# Mutating a minibinder against a cyanobacterial YbjN domain protein

The target was a YbjN domain-containing protein from Cyanobacteriota.

Target sequence: MAISFVNHAQELTYNRTLDYLKSSMFKDSMHVLEDEPKFNLLYKETTLIEVEVLPWEIHPWEDSEVAIVRASSHITVGSTVDADLIQFLLSENRKMRFGAFQLDEAGQILFVHSILGGENMDLLELESCLLSVAAIATRYDDIITATSPYSA

Starting binder sequence: QKMTAAERERELLFRFFRAFYRKIFKHFKRRGVSGGSIEKFRKIFEEFQDELENVDDENLEEEVKEAKDILMEIAKNL

The two are predicted to dock like this:
């Protein structure tokens, strides 16, 4: 099985991300998908992280190839999400230096953070991105389940 | 004792499946789901886990994905 990359930057970013992950704290807790430029990670047996390597299509007027690494983790899964929870997490976004809480198409809440990939991708920045997503997802899951109902 | 690559992949998929279940389960009290519904959901998860233990390596990933989709739909309607 082979991944069909859109451009060289995506392929380069994917391979660098894979190499990093194979020697990282996630080496024994990652699942590499066969047909997608995507990894699933498990942090501390509790927090699921999705890592996608995406081409950057926002710059159609530039000849340079660009790609990103997008890390995300669901806060809710298979859950009814009320307006008070959404309002709380949206207001918590102002505390985030990078990344944000978002709603997916199924109405579930996730935290998302992306970094620029490519030849000059900083592996410390990649590590910080993954750990930030892991830590934020873990912390807010604990907050939400400990402070029900929500009061802010 | 070192596991084969296939054995590692299999164990990893079960680790992911259990973490996924715990994520759903942890939020039941916040949602106000009844104890009876929680217990029914737990039993459904255990039945899926038992069934998955009998799935061969090449089909396991897809079967886990299908089980997760079903569990999400059930949990959403609790």
């Amino acid at each position: 099985m082979a991944i069909s990359f859109v451009n060289h930057a995506q392929e380069l970013t994917y391979n660098r991300t894979l190499d990093y992950l194979k020697s990282s704290m996630f080496k024994d807790s990652m699942h590499v998908l066969e047909d997608e430029p995507k990894f699933n990670l498990l942090y501390k047996e509790t927090t699921l992280i999705e890592v996608e390597v995406l081409p950057w299509e926002i710059h159609p007027w530039e000849d340079s190839e660009v790609a990103i690494v997008r890390a995300s983790s669901h806060i809710t899964v298979g859950s009814t999400v009320d307006a008070d929870l959404i309002q709380f997490l949206l207001s918590e976004n102002r505390k985030m230096r990078f990344g944000a809480f978002q709603l997916d198409e199924a109405g579930q809440i996730l935290f998302v953070h992306s970094i620029l990939g490519g030849e000059n991708m900083d592996l410390l920045e990649l590590e910080s991105c993954l750990l930030s997503v892991a830590a934020i997802a873990t912390r807010y899951d604990d907050i939400i389940t400990a402070t029900s109902p929500y009061s802010a | 004792q070192k596991m084969t690559a296939a054995e590692r992949e299999r164990e990893l998929l079960f680790r992911f499946f259990r973490a996924f279940y715990r994520k759903i389960f942890k939020h039941f009290k916040r949602r106000g789901v009844s104890g009876g519904s929680i217990e029914k959901f737990r039993k459904i998860f255990e039945e899926f886990q038992d069934e998955l233990e009998n799935v061969d390596d090449e089909n396991l990933e897809e079967e886990v994905k299908e089980a997760k989709d079903i569990l999400m739909e059930i949990a959403k309607n609790l």

All structures and effects on binding described here were computed, not measured.

## Step 1: F20M, K23I, R31T

With F20M, K23I and R31T in the binder's first helix, predicted affinity was far lower. M20 lost the packing against target V77, I23 could not keep the salt bridge to target D141, and T31 gave up a hydrogen bond to the target's G78 backbone. The pose also shifted, and the starting design remained the running best.

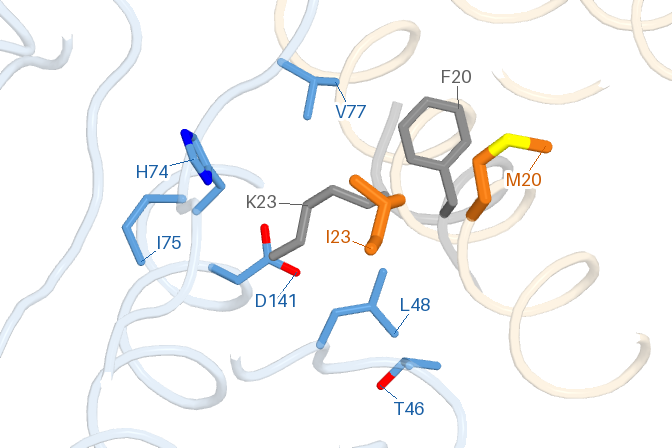
K23I and F20M near target L48, V77 and D141, with old side chains gray, new ones orange and target residues blue. Throughout, dashed lines are the polar contacts of just the one model drawn; the discussion ignores those that don't recur across predictions.

## Step 2: L13S, H27W, E61L

The combination L13S, H27W and E61L was predicted to bind worse. Tryptophan reached target V81 and L85 but lacked the histidine's hydrogen bonds to D141 and the I75 backbone. At target H31, the small S13 barely made contact, and L61, on the third helix, could pack but not hydrogen-bond.

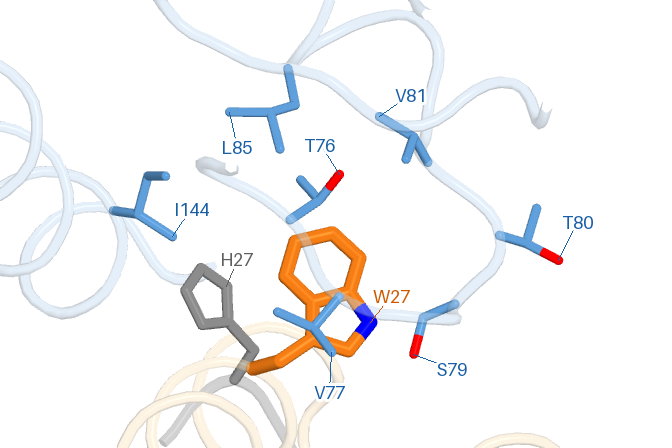
H27W beside target T76, S79, V81 and L85.

## Step 3: F16M, F45Y, E53A

F16M, F45Y and E53A made the modelled interaction stronger, and this design became the running best. M16 kept the phenylalanine's contacts with target strand residues H31, N40, L41, L42 and L48, losing only S29, while binder R15 gained packing against L42. Flexible methionine may fit this surface more easily. However, the two second-helix mutations could have acted indirectly, despite making no steady target contact.

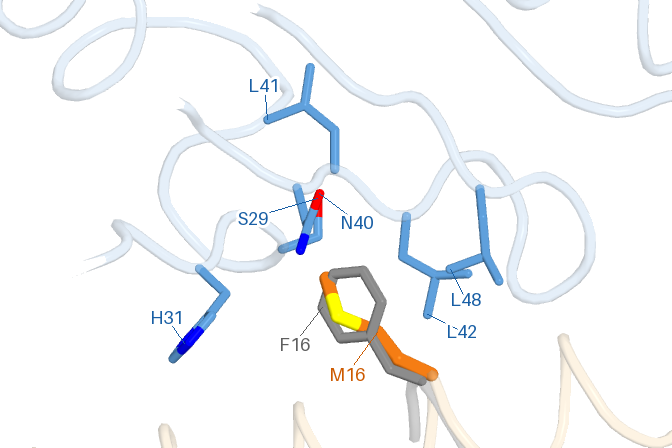
F16M against target H31, N40, L42 and L48.

## Step 4: E9R, R15H, K26L, R31E

Together, E9R, R15H, K26L and R31E scored below the running best. R9 lost the hydrogen bond to target H31, and E31 only grazed the loop around target S79. H15 and L26 gave up salt bridges to target E45, D141 and D142, suggesting that these acidic sites favor positive partners.

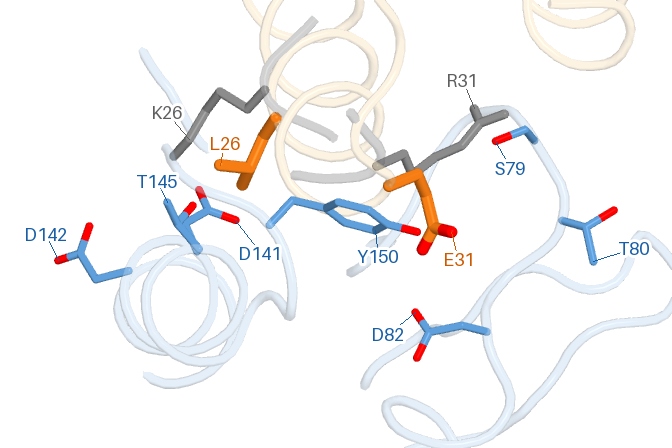
K26L and R31E near target S79, D141 and D142.

## Step 5: M16F, A19T, F20L, R30Q

Predicted affinity fell with M16F, A19T, F20L and R30Q. The restored phenylalanine touched the same residues as methionine, T19 added target L42, and Q30 packed against target T145. The shorter L20 lost target V77, a possible cost, but the contacts offered no clear explanation.

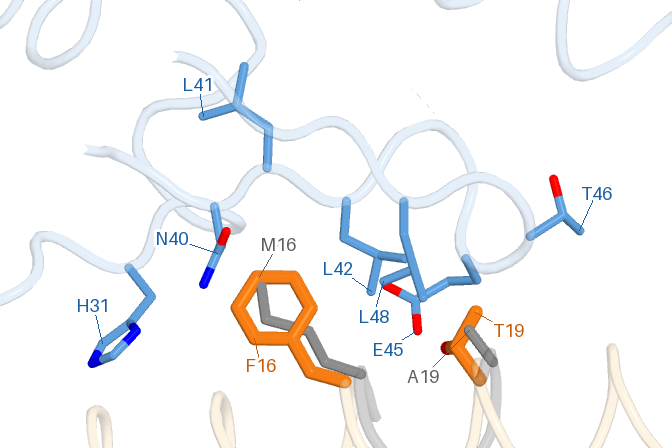
M16F and A19T near target L42, T46 and L48.

## Step 6: L12Q, L13Y, I24L, R31L

The variant carrying L12Q, L13Y, I24L and R31L was predicted to bind far worse. It could not be placed reliably on the target, so its contacts were unknown. The two original leucines had covered the target's S29–H31 stretch, where polar glutamine or bulky tyrosine may have fitted poorly.

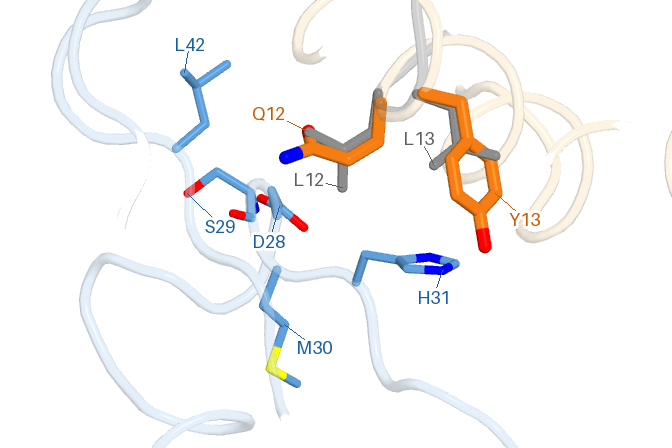
L12Q and L13Y, laid onto the earlier design's pose, beside target S29, M30 and H31.

## Step 7: M16L, R18L, R31M

M16L, R18L and R31M were computed to be unfavorable. Leucine at 16 retained target H31 and L48 but lost N40, L41 and L42, perhaps because it lacked methionine's reach. L18 and M31 made little or no contact.

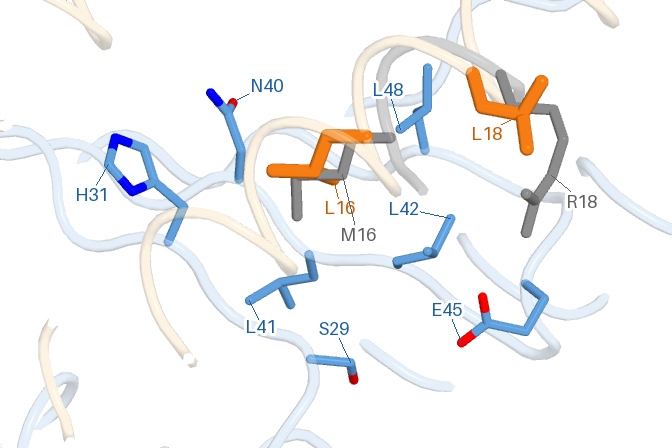
M16L and R18L near target H31, L42, E45 and L48.

## Step 8: L13Y, K26S, R30K, R31F

The modelled interaction weakened with L13Y, K26S, R30K and R31F. Y13 still met target H31, and K30 and F31 packed against target I144 and S79, respectively. The likelier costs were the salt bridges to target D141 and D142, which serine could not form, and the lost hydrogen bonds from binder E9 and E61 to H31.

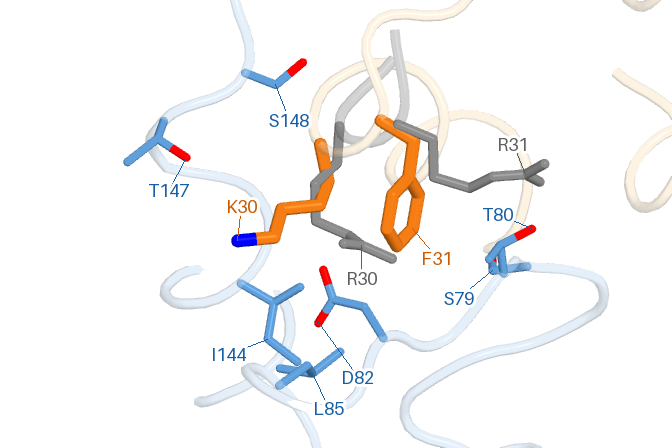
R30K and R31F near target S79, T80, I144 and S148.

## Step 9: E9S, F20K, M72S

E9S, F20K and M72S lowered predicted affinity. S9 lost target H31, and S72, on the third helix, lost target V77. K20 still lay against target L48 and V77, but it brought a charge to a nonpolar patch, which probably added to the cost.

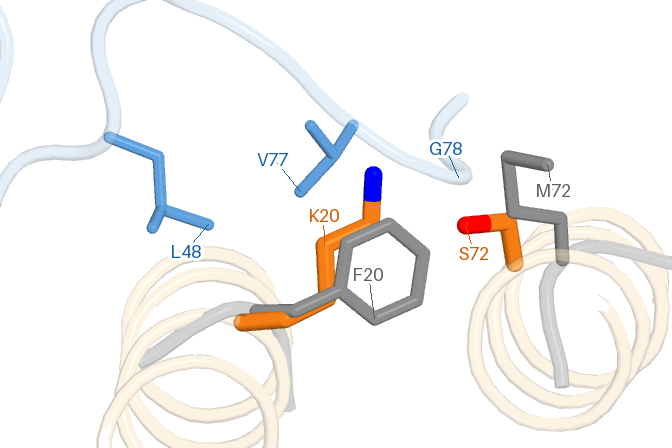
F20K and M72S around target L48, V77 and G78.

## Step 10: E9G, R15A, H27E

A design with E9G, R15A and H27E scored below the running best. Glycine and alanine removed the side chains that had bonded to target H31 and E45. E27 hydrogen-bonded to target S79 in place of I75 and D141, and its negative charge may have suited this acidic neighborhood poorly.

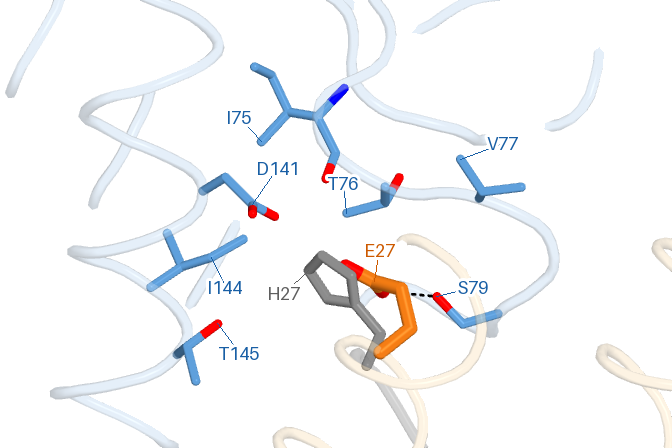
H27E among target I75, T76, S79 and D141.

## Step 11: M16Y, R30Q, E61S

M16Y, R30Q and E61S made the modelled interaction much weaker. Q30 packed against target I144, but Y16 kept only N40 and L48, and S61 was too short to retain its hydrogen bond. Target H31 thus lost support from both the first and third helices, a plausible source of the drop.

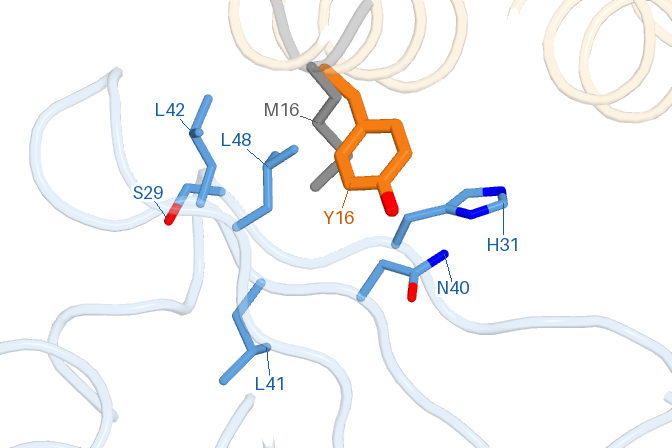
M16Y near target H31, N40, L42 and L48.

## Step 12: E9L, L13T, F20L, K23R

Predicted affinity was essentially unchanged by E9L, L13T, F20L and K23R, which were not kept. R23 preserved the salt bridge to target D141 and hydrogen-bonded to the backbone of H74 and I75. This may have offset losses at target H31, where L9 only packed and T13 lost contact. Here L20 held target V77 but not L48.

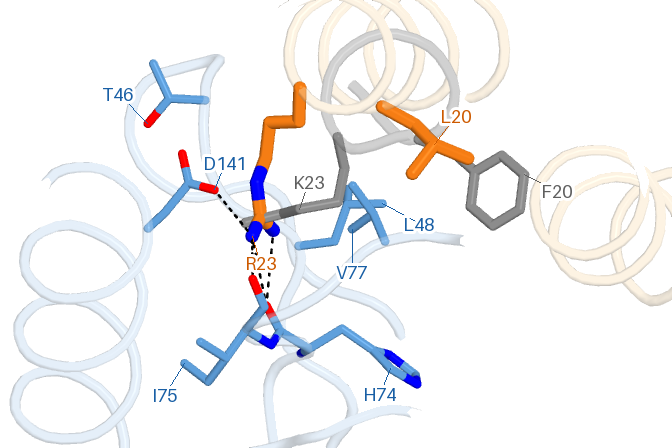
K23R and F20L near target H74, I75, V77 and D141.

## Step 13: Q1S, H27Y, R31Q, M72R

With Q1S, H27Y, R31Q and M72R, predicted affinity was higher, giving a new running best. Y27 traded the histidine's hydrogen bonds for one to target D82 and packed against T76, S79, L85 and I144, a mixed surface suited to a ring with a polar tip. R72 lay against target G78 as well as V77, while S1 and Q31 made little or no contact. No single mutation could be credited.

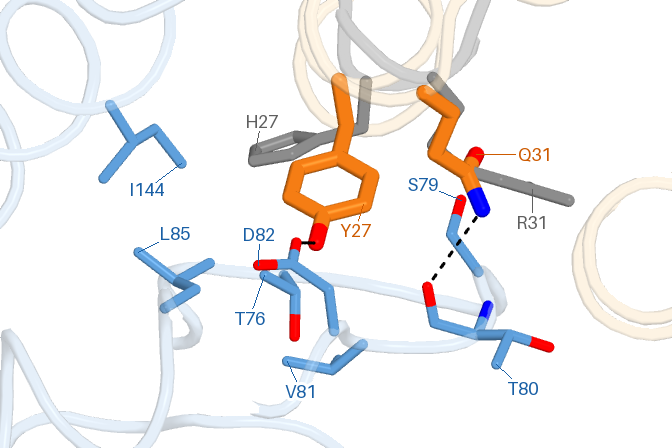
H27Y and R31Q near target T76, S79, D82 and L85.

## Step 14: L12V, Y27H, R30Q

L12V, Y27H and R30Q scored about level with the running best, which was retained. V12 lost target H31 and L42, and Q30 lost arginine's salt bridge to target D82. Histidine recovered its hydrogen bonds to target I75 and D141, so tyrosine did not appear essential at 27.

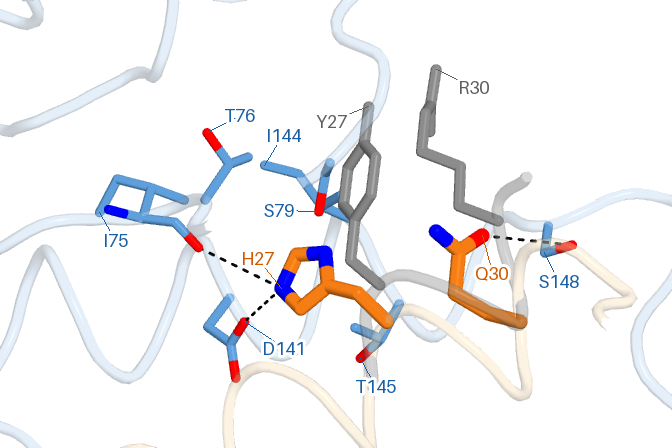
Y27H and R30Q near target I75, D141 and T145.

## Step 15: R15Y, R22Q, Y27I

The R15Y, R22Q and Y27I variant was predicted to bind worse. Y15 forfeited the salt bridge to target E45, and Q22 lost target T46. I27 touched only target T76, consistent with a side chain too short and nonpolar to replace tyrosine.

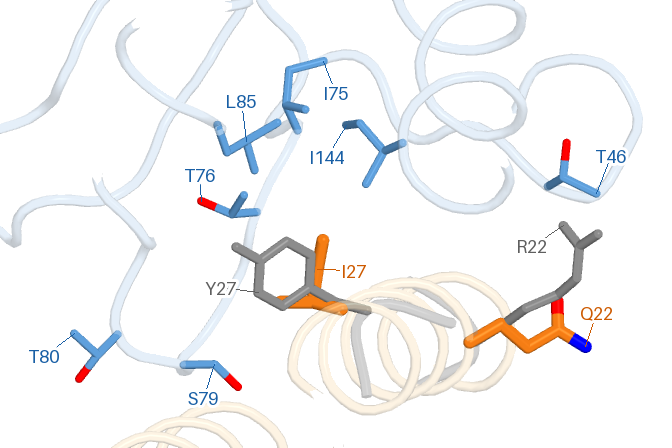
Y27I and R22Q near target T46, T76 and L85.

## Step 16: L12M, Q31N, E61Q, A75E

L12M, Q31N, E61Q and A75E were computed to be strongly unfavorable. The contacts explained this poorly: M12 and Q61 kept their partners, and N31 and third-helix E75 gained hydrogen bonds to target S79. Binder A19 and F20 did lose target L48 and V77, so central packing may have suffered.

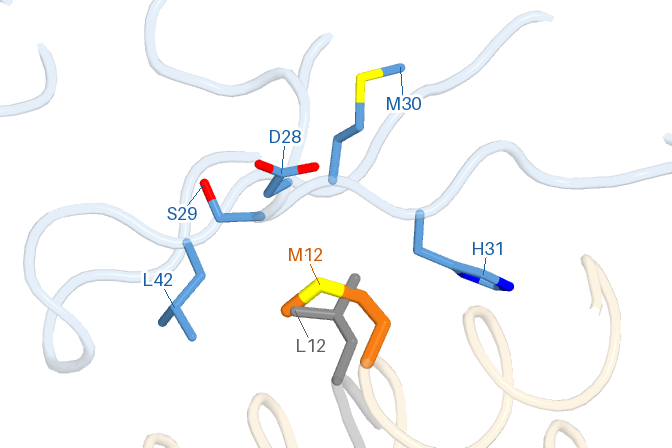
L12M against target S29, M30, H31 and L42.

## Step 17: M16V, R22F, K26R, Q31N

Predicted affinity dropped with M16V, R22F, K26R and Q31N. R26 preserved the salt bridges to target D141 and D142, and N31 bonded to target S79. The likelier causes were the short V16, which reached only target L48, and F22, which lost target T46.

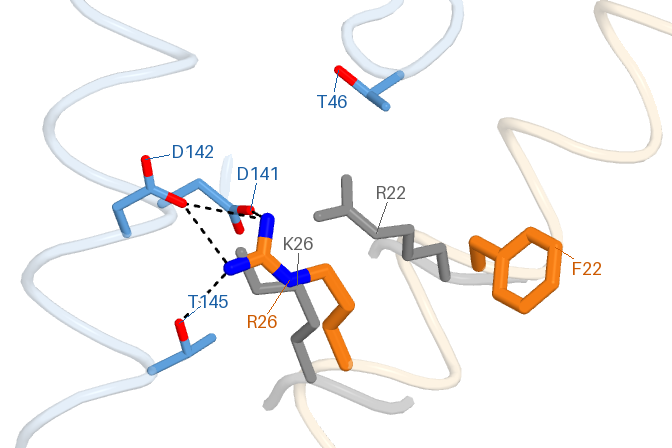
K26R and R22F near target T46, D141 and D142.

## Step 18: E9K, I24V, F28L

E9K, I24V and F28L left the modelled interaction about as strong and were not carried forward. K9 exchanged the hydrogen bond to target H31 for a salt bridge to E34. V24 still packed against target V77, and position 28 made no steady contact before or after.

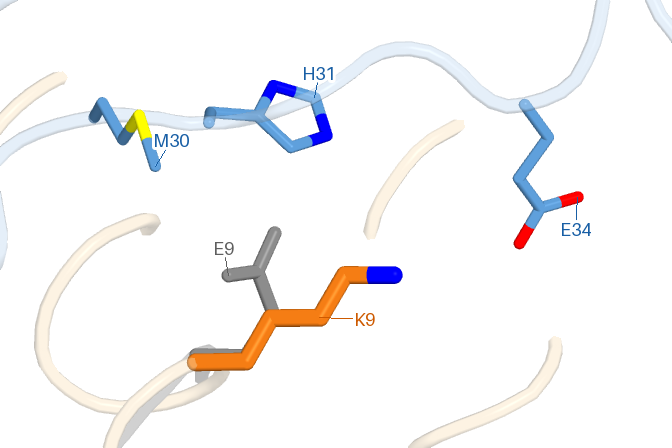
E9K near target H31 and E34.

## The final design

The best design overall came from step 13 and carried Q1S, F16M, H27Y, R31Q, F45Y, E53A and M72R. It was predicted to bind far better than the start, with a confidently modelled interface.

Final binder sequence: SKMTAAERERELLFRMFRAFYRKIFKYFKRQGVSGGSIEKFRKIYEEFQDELANVDDENLEEEVKEAKDILREIAKNL

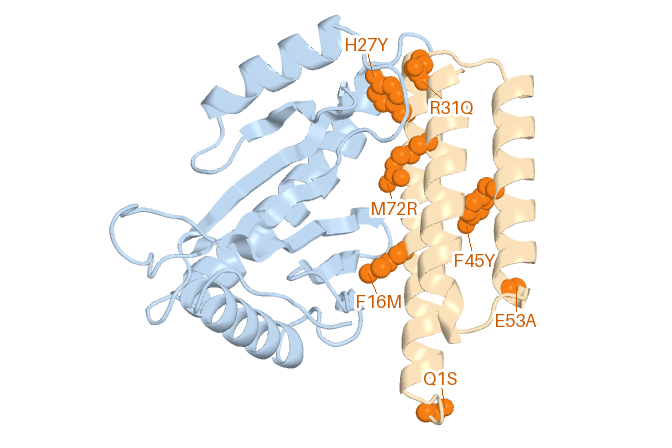
The final complex, with the target pale blue, the binder pale orange and side chains that differ from the start as orange spheres.

## What this target wants from a binder

Because mutations came in groups, each preference is an inference. The predictions favor a long first helix with nonpolar side chains against the target's strands and V77: leucine at binder position 12, methionine at 16, alanine at 19, phenylalanine at 20 and isoleucine or valine at 24. From the third helix, E61 hydrogen-bonds to target H31, while positions 72 and 76 meet the V77–G78 loop.

They also favor positive side chains facing the target's acids: binder R15 for E45, lysine or arginine at 23 for D141, and K26 for D141 and D142. Position 27 suits tyrosine or histidine, rings that both pack and hydrogen-bond. Positions 9 and 30 appear more tolerant.

The predictions argue against leucine, valine or tyrosine at 16, a charge at 20, tryptophan, glutamate or isoleucine at 27, and removing the charge at 15, 23 or 26. Extra hydrogen bonds near target S79 are no assurance of higher predicted affinity, especially when central packing is lost.